The target is a peptidase from a viral metagenome, possibly one domain of the full protein.

Target sequence: MKTKKQILNKKVTEAFVKKNTWFSGTTRMNLGWGNGYVVIPKGHKLHGKSYDEIHNLIPSLRVNGGLTFSKDANNLDWDELPENSKDGWVVGFDTVRYGDTFERWSKENVIAEAEKLKKQLEKYV

Starting minibinder sequence: MSKKSVDAHHKLKMLVRLAIEFLEEVGVPNRDELLSKLEEIHEELKDEDVDLEEVVEDAIPLIEEMASGVDDDDDKEIAEEIIEFTESLLD

Here is the predicted structure of the unmutated complex.
């Protein structure tokens, strides 16, 4: 059936990361490499929900410092956006929390946290 | 809202929350009043249509007062970096 195959071929969620370039050259603040995000496709139950609403819907959701971003992907001009992000809803966390460090939040660790976020959002039905 | 404004809005929210968390950890004279005002600004930033320049101009004096109250030189330099990043949003 094309409707079921079309749904199965559609990406449900996709994780990506974005470097925080505005901290470059800072001598005192040692914060994370960057932020992590997940694109929620149009038609998903969480699409269009603010990050506060998502936390209310998924009280068990865990990510560094909680979600701090939610926006229509079409309003973003980020090179980091995955190819299939058109009409998506982007949610994310940051590593700009007091006590965050580059050592703890290396690029690789931000990627891993974004993938963990993706898996939690995919389980919501 | 322009796409450039989205990035600035997000940066300001992160910086205001960082200032709040700094205040909670470091502590300064007038801490509770500064926290209350910064938390009001942080809540205001949930509105995507807020006048970002106006909010930056409101936040800067609060973060400056925070920095002036810090005793430790290393902590004061961190607070001053938060001011600089916040001011850069007016560029």
């Amino acid at each position: 059936m094309k409707t079921k195959k079309q749904i199965l071929n559609k990406k449900v969620t996709e994780a990506f990361v974005k470097k925080n370039t505005w901290f470059s050259g800072t001598t005192r603040m040692n914060l994370g490499w960057g932020n992590g995000y997940v694109v929620i496709p149009k038609g998903h139950k969480l699409h269009g929900k603010s990050y506060d609403e998502i936390h209310n819907l998924i009280p068990s959701l865990r990510v560094n410092g909680g979600l701090t971003f939610s926006k229509d992907a079409n309003n973003l001009d980020w090179d980091e956006l995955p190819e299939n992000s058109k009409d998506g809803w982007v949610v994310g966390f940051d590593t700009v929390r007091y006590g965050d460090t580059f050592e703890r939040w290396s690029k690789e660790n931000v990627i891993a946290e974004a993938e963990k976020l993706k898996k939690q959002l995919e389980k919501y039905v | 809202m322009s796409k450039k404004s989205v990035d600035a809005h997000h940066k300001l929210k992160m910086l205001v929350r960082l200032a709040i968390e700094f205040l909670e950890e470091v502590g300064v004279p007038n801490r509770d009043e500064l926290l209350s005002k910064l938390e009001e600004i942080h809540e205001e930033l949930k509105d995507e249509d807020v006048d970002l320049e106006e909010v930056v101009e409101d936040a800067i004096p609060l973060i400056e007062e925070m920095a002036s109250g810090v005793d430790d030189d290393d902590d004061k330099e961190i607070a001053e970096e938060i001011i600089e990043f916040t001011e850069s949003l007016l560029d």

All structures and changes in binding described here came from computation, not from measurement.

The first step, V6I/R17V, left predicted affinity about the same. Binder Ile6 kept valine's contact with target Lys71 and traded Phe69 and Leu76 for Asn75. Binder Val17 still lay against target Arg97, giving up arginine's salt bridge to Asp94 but also removing a positive charge beside Arg97. These effects may have offset each other. The starting design remained the incumbent, the best design so far.

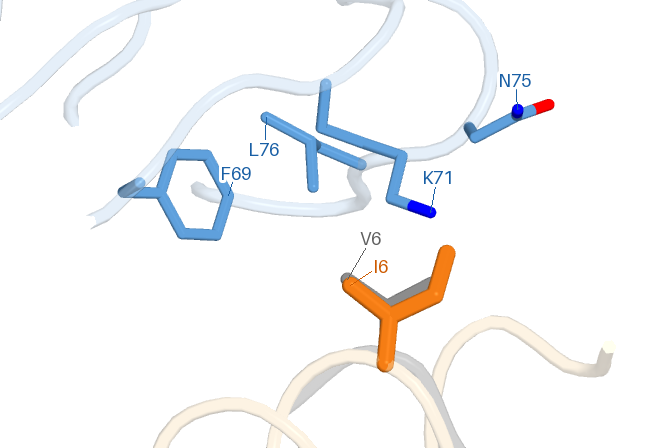
V6I is shown with target Phe69, Lys71, Asn75 and Leu76, with the old side chain gray, the new one orange and target residues blue. Throughout, dashed lines are the polar contacts of just the one model drawn; some don't hold up in repeat predictions, and the text doesn't count them.

V6W/M14V was predicted to impair binding severely and was discarded. On the binder's first helix, Trp6 missed target Leu76, and the shorter Val14 no longer reached target Asp94. Binder Asp7 and His10 also lost their contacts with target Trp78 and Phe69, respectively. The bulky tryptophan may have displaced this stretch of helix, though either replacement could have been responsible.

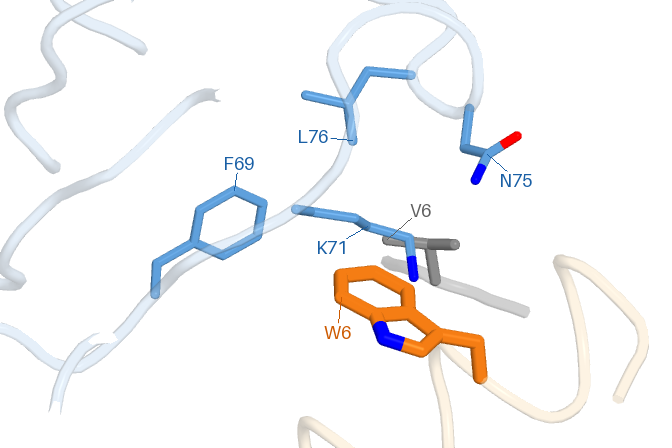
V6W is shown with target Phe69, Lys71, Asn75 and Leu76.

With M1Q/I78E, predicted affinity rose, and this design became the incumbent. Binder Gln1 grazed target Lys71, whereas methionine had made no steady contact. On the fourth helix, Glu78 lay against target Met29 as isoleucine had, while binder Arg17 lost its salt bridge to target Asp94. An extra negative charge might suit the region around target Arg28, but the contacts did not explain the gain.

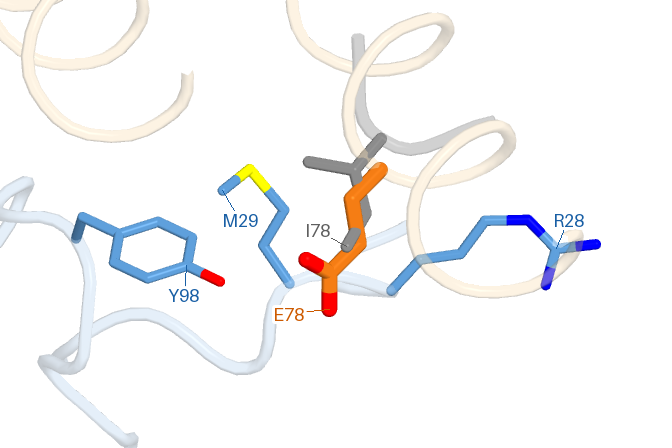
I78E is shown with target Arg28, Met29 and Tyr98.

Predicted affinity fell sharply with K13W/E21F/F22I, which was rejected. Binder Trp13 exchanged a hydrogen bond to target Tyr51 for contact with Thr68. Binder Phe21 touched target Arg97 and Tyr98, but could not reproduce glutamate's salt bridge to the former or hydrogen bond to the latter's backbone. Binder Ile22 lost target Tyr98, and binder Leu18 lost both Val96 and Tyr98. New nonpolar surface apparently did not compensate for the weakened hold on this target loop.

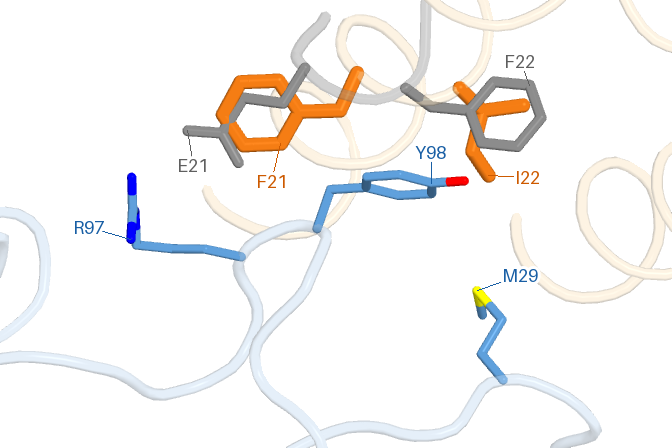
E21F/F22I is shown with target Met29, Arg97 and Tyr98.

L18I/E77D was predicted to be very harmful and was also dropped. Binder Ile18, branched closer to the backbone than leucine, kept target Val96, Arg97 and Tyr98 but lost Met29. The binder's Asp77, one carbon shorter than glutamate, still touched target Arg28 but formed no salt bridge. Both replacements were chemically conservative, suggesting that shape or reach mattered at one or both positions.

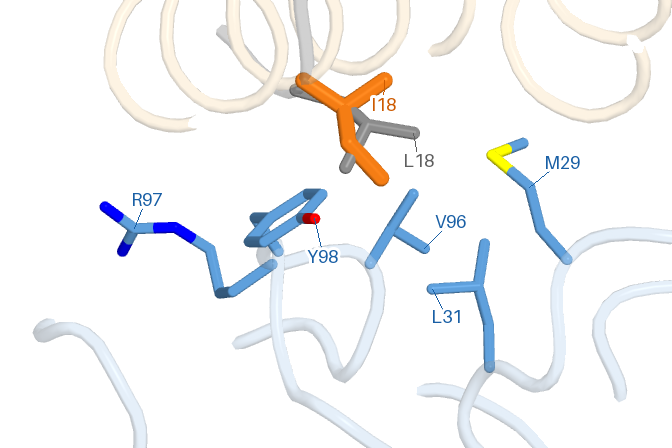
L18I is shown with target Met29, Leu31, Val96, Arg97 and Tyr98.

K3P/V6I/E81A was predicted to improve binding and became the incumbent. Binder Pro3 kept only Asp77 of lysine's target partners, while Ile6 took up the other two, Asn75 and Leu76, alongside Phe69 and Lys71. Binder Ala81 gave up hydrogen bonds to the backbone of target Arg28 and Met29, but binder Glu80 gained a salt bridge to Arg28. Binder Arg17 regained its bridge to target Asp94 and bonded to the Val96 backbone. The helices may have settled more favorably, but no single replacement could be credited.

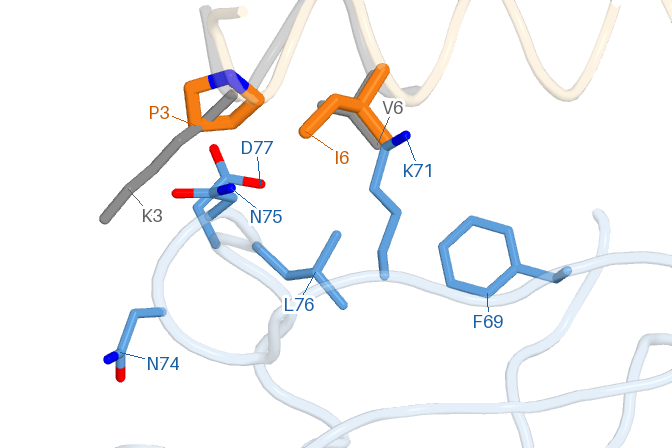
K3P/V6I is shown with target Phe69, Lys71, Asn75, Leu76 and Asp77.

The next step, K46R/F85M, was predicted to be harmless, and the incumbent stayed. On the second helix, Arg46 formed a salt bridge to target Asp52 that lysine had lacked. Binder Met85 touched target Trp22 and Phe23 just as phenylalanine had, so a flexible nonpolar chain seemed adequate for this aromatic patch.

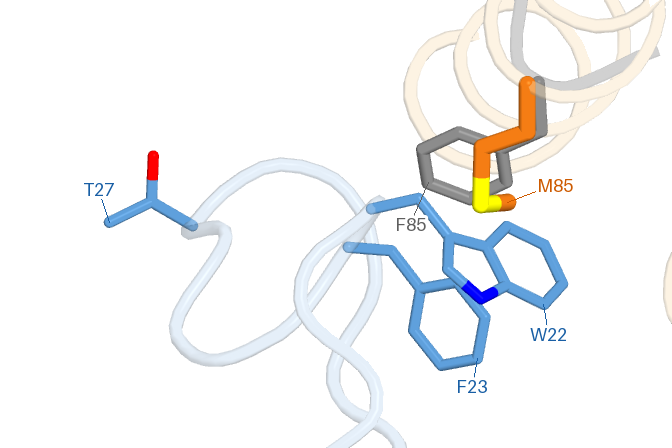
F85M is shown with target Trp22, Phe23 and Thr27.

L23A/F85M made little difference to predicted affinity and was not retained. Binder position 23 had no steady target contact as either leucine or alanine. Binder Met85 this time touched only target Trp22, suggesting that its contact with Phe23 was dispensable.

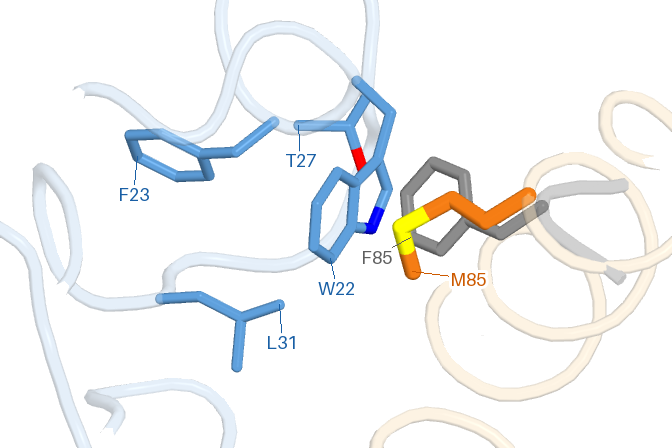
F85M is shown with target Trp22, Phe23, Thr27 and Leu31.

Predicted affinity held steady with K46R/S88N, so the incumbent stood. Binder Arg46 again paired with target Asp52, and binder Gln1 gained a hydrogen bond to target Lys71. Neither serine nor asparagine at binder position 88 made steady contact. The added polar pairs may have been too exposed to water to contribute much.

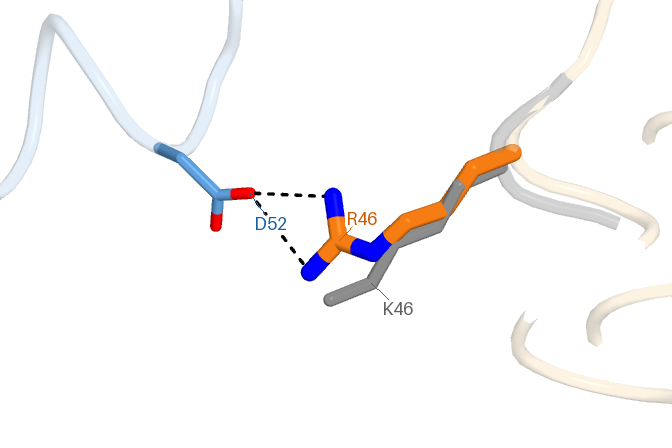
K46R is shown with target Asp52.

For K11D/F85M/S88N, predicted affinity decreased steeply, and the variant was discarded. Binder Asp11 still touched target Trp22, but Met85 kept only Phe23, Asn88 stayed out of contact, and binder Leu18 lost target Leu31 and Tyr98. Since F85M and S88N had each been tolerated in other combinations, K11D was the likeliest cause. A short carboxylate probably suited the tryptophan ring less well than lysine's long hydrocarbon stem.

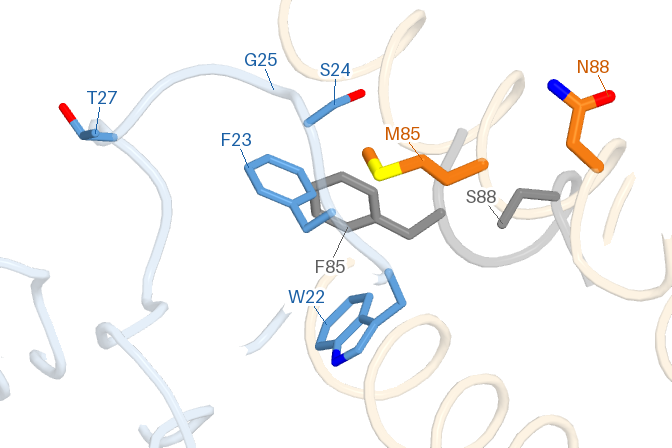
F85M/S88N is shown with target Trp22, Phe23 and Thr27.

M14F/E48W was predicted to impair binding greatly and was set aside. Binder Phe14 kept methionine's target partners, Trp22, Asp94 and Val96, and added Asn35. In a binder loop, Trp48 replaced a salt bridge to target Lys71 with packing against Lys71 and Phe69, while binder Ile6 lost target Phe69 and Leu76. Crowding by the rings, loss of the charge pair, or both may have outweighed the new contacts.

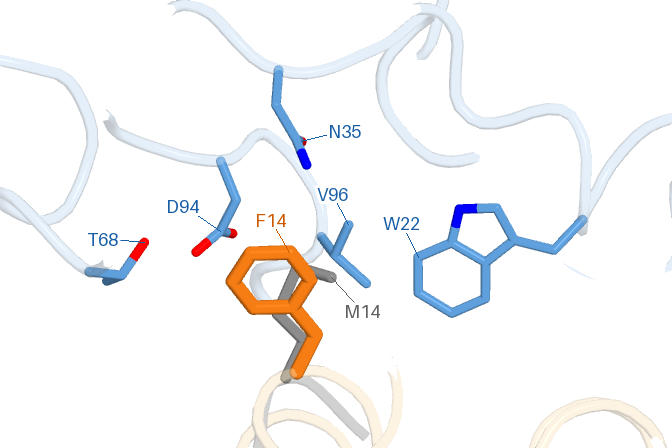
M14F is shown with target Trp22, Asn35, Asp94 and Val96.

K46R/S68N/D74G was predicted to be neutral and was not carried forward. Binder Arg46 once more bridged to target Asp52 without evident benefit. Binder positions 68 and 74 had no steady target contact before or after replacement, which probably explained their tolerance.

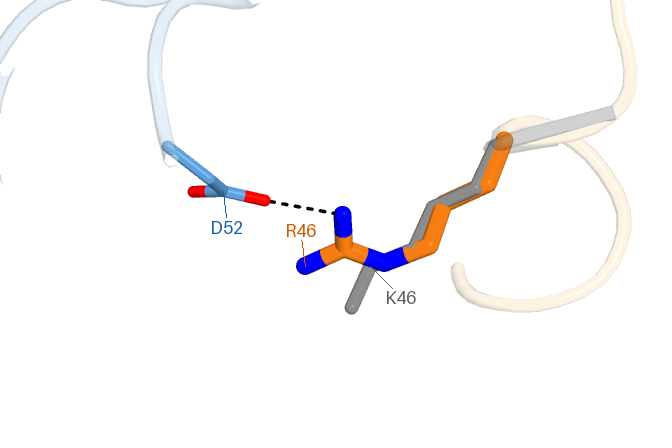
K46R is shown with target Asp52.

With H10L/R17Y/D75I, predicted affinity dropped drastically, and the incumbent was kept. In the incumbent, binder His10 rested on target Phe69, Arg17 made polar bonds to target Asp94 and Val96, and Asp75 brushed target Tyr98. The variant could not be placed reliably on the target, so its contacts offered no explanation.

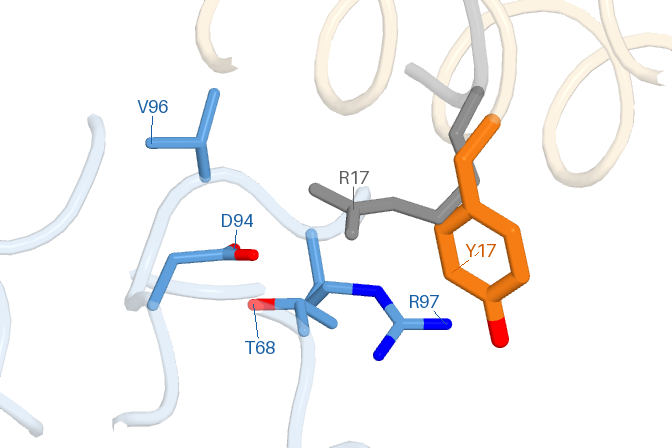
R17Y is shown with target Thr68, Asp94, Val96 and Arg97, with the variant laid onto the earlier design's pose.

K11I/E78F/E80Q left predicted affinity essentially unchanged and was not adopted. Binder Ile11 kept the contact with target Trp22, consistent with a preference for hydrocarbon there. Binder Phe78 added target Tyr98 to its contact with Met29, while neutral Gln80 lost the salt bridge to target Arg28. Binder Leu18 also lost target Met29. Gains and losses may have balanced.

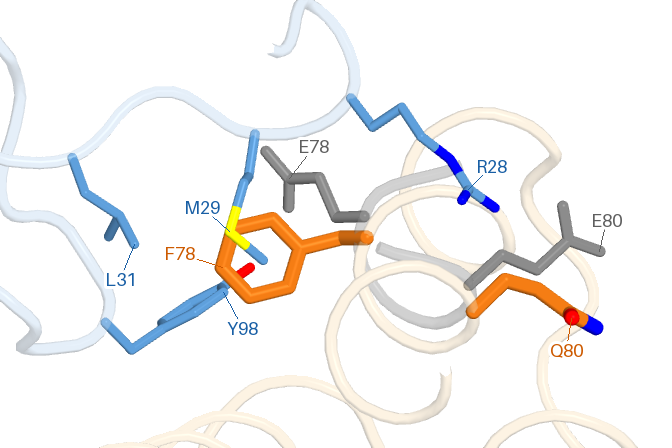
E78F/E80Q is shown with target Arg28, Met29, Leu31 and Tyr98.

R17E/E78F was predicted to be harmless too, leaving the incumbent in place. Reversing the charge at binder position 17 moved its salt bridge from target Asp94 to Arg97. Between these opposite charges, either sign found one partner and one repelling neighbor. Binder Phe78 spread across target Met29, Leu31 and Tyr98, but binder Leu18 lost Leu31 and Ile82 lost Met29, so the ring perhaps only redistributed the packing.

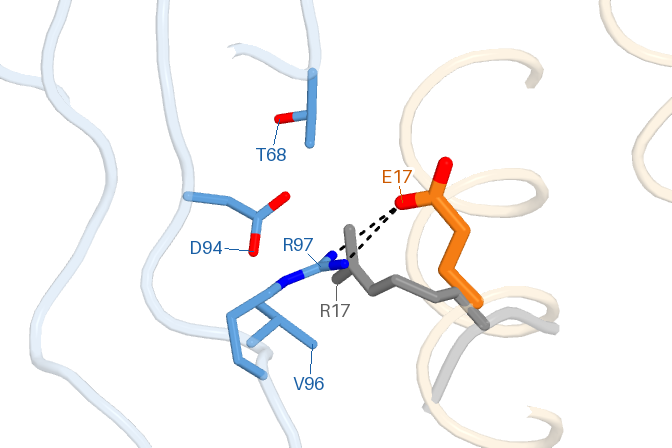
R17E is shown with target Asp94, Val96 and Arg97.

Predicted affinity hardly moved with D7W/V26Y, which was not kept. Binder Trp7 lay against target Lys18 and Trp78, giving up aspartate's hydrogen bond to Trp78 but removing a negative charge near target Asp77. Binder Tyr26 lost valine's contact with target Tyr98. The exchange appeared roughly even.

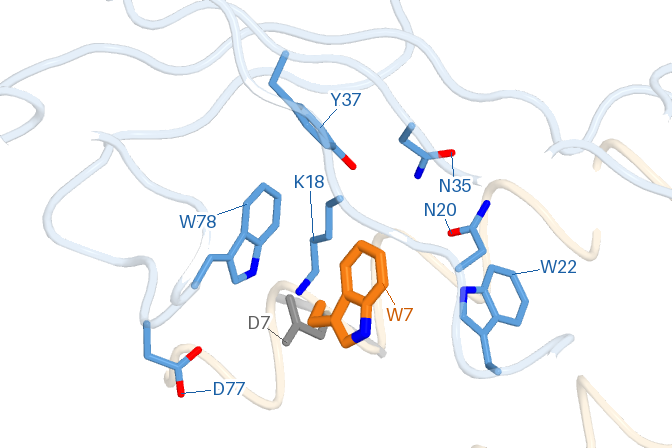
D7W is shown with target Lys18, Asp77 and Trp78.

E48R/E77V/A81P was predicted to be strongly harmful and was rejected. Binder Arg48 put a positive charge beside target Lys71 in place of a salt bridge, and Val77 lost the bridge to target Arg28. Binder Pro81 touched target Arg28 and Met29, but proline within a helix can distort it. Binder Leu18 also lost target Met29 and Val96. Any of the three replacements could have contributed.

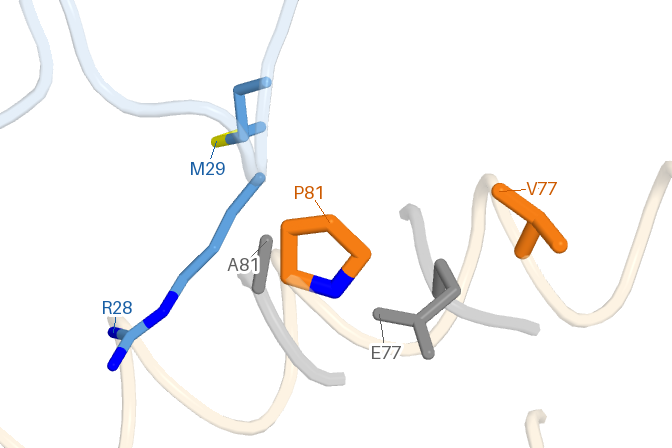
E77V/A81P is shown with target Arg28 and Met29.

A large fall in predicted affinity followed P3H/H10L/E48Y, and the incumbent stayed. Binder His3 and Leu10 preserved the contacts with target Asp77 and Phe69, respectively. Binder Tyr48 touched target Lys71 without a salt bridge, and Ile6 lost target Phe69 and Asn75. Every variant lacking Glu48 had fared badly, as had both carrying H10L, although neither position was changed alone.

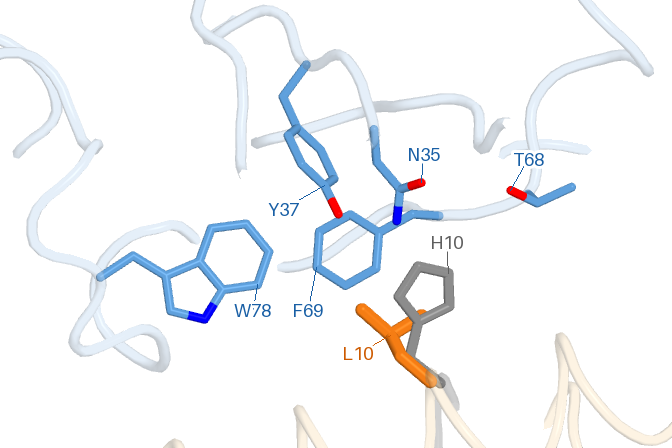
H10L is shown with target Tyr37, Phe69 and Trp78.

D7W/D75F was predicted to impair binding markedly and was discarded. The binder adopted a different pose, with Trp7 moving from target Trp78 to Arg97 and Tyr98, and Phe75 meeting target Phe23 instead of brushing Tyr98. D7W had been tolerated earlier, so suspicion fell on D75F or the pairing. The added nonpolar surface may have favored another orientation.

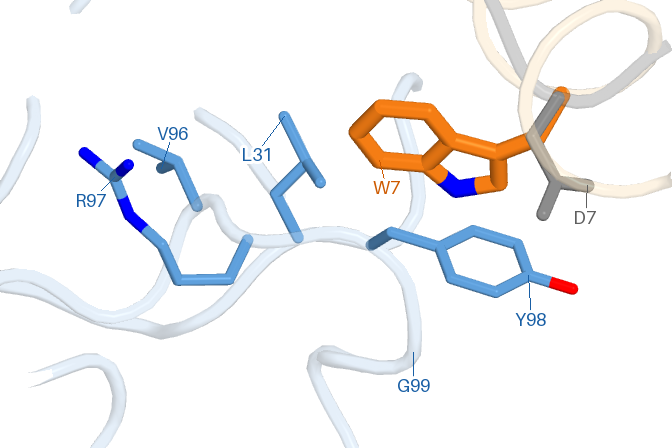
D7W is shown with target Val96, Arg97 and Tyr98, with the old binder laid onto the new pose.

The best design overall carried M1Q/K3P/V6I/I78E/E81A. It was predicted to bind better than the starting design, with a confidently modelled interface.

Final sequence: QSPKSIDAHHKLKMLVRLAIEFLEEVGVPNRDELLSKLEEIHEELKDEDVDLEEVVEDAIPLIEEMASGVDDDDDKEEAEAIIEFTESLLD

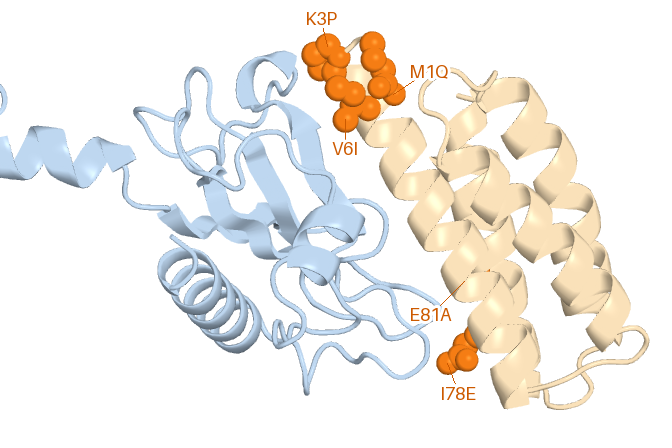
The final complex is shown with the target pale blue, the binder pale orange and side chains that differ from the start as orange spheres.

The predictions favored a binder whose first and fourth helices covered the target's nonpolar patches with well-fitted side chains. On the first helix, this meant a medium aliphatic residue at 6 against target Phe69 and Leu76, histidine at 10 against Phe69, and a hydrocarbon-rich chain at 11 against Trp22. It also meant methionine at 14 against target Trp22 and Val96, leucine at 18 between Met29 and Tyr98, and phenylalanine at 22 against Tyr98. On the fourth helix, binder Ile82 covered target Met29, and either phenylalanine or methionine at 85 served for target Trp22 and Phe23.

Around this core, the predictions favored glutamates at binder positions 21, 48 and 77, facing target Arg97, Lys71 and Arg28, respectively. Binder positions 17, 46 and 78 allowed more variety. The changes to avoid were large rings at 6 or 14, valine at 14, isoleucine at 18, aspartate at 11, leucine at 10, proline at 81, nonpolar residues at 75, and shortening or removing those three glutamates. Because replacements were always made in groups, each of these preferences remained an inference.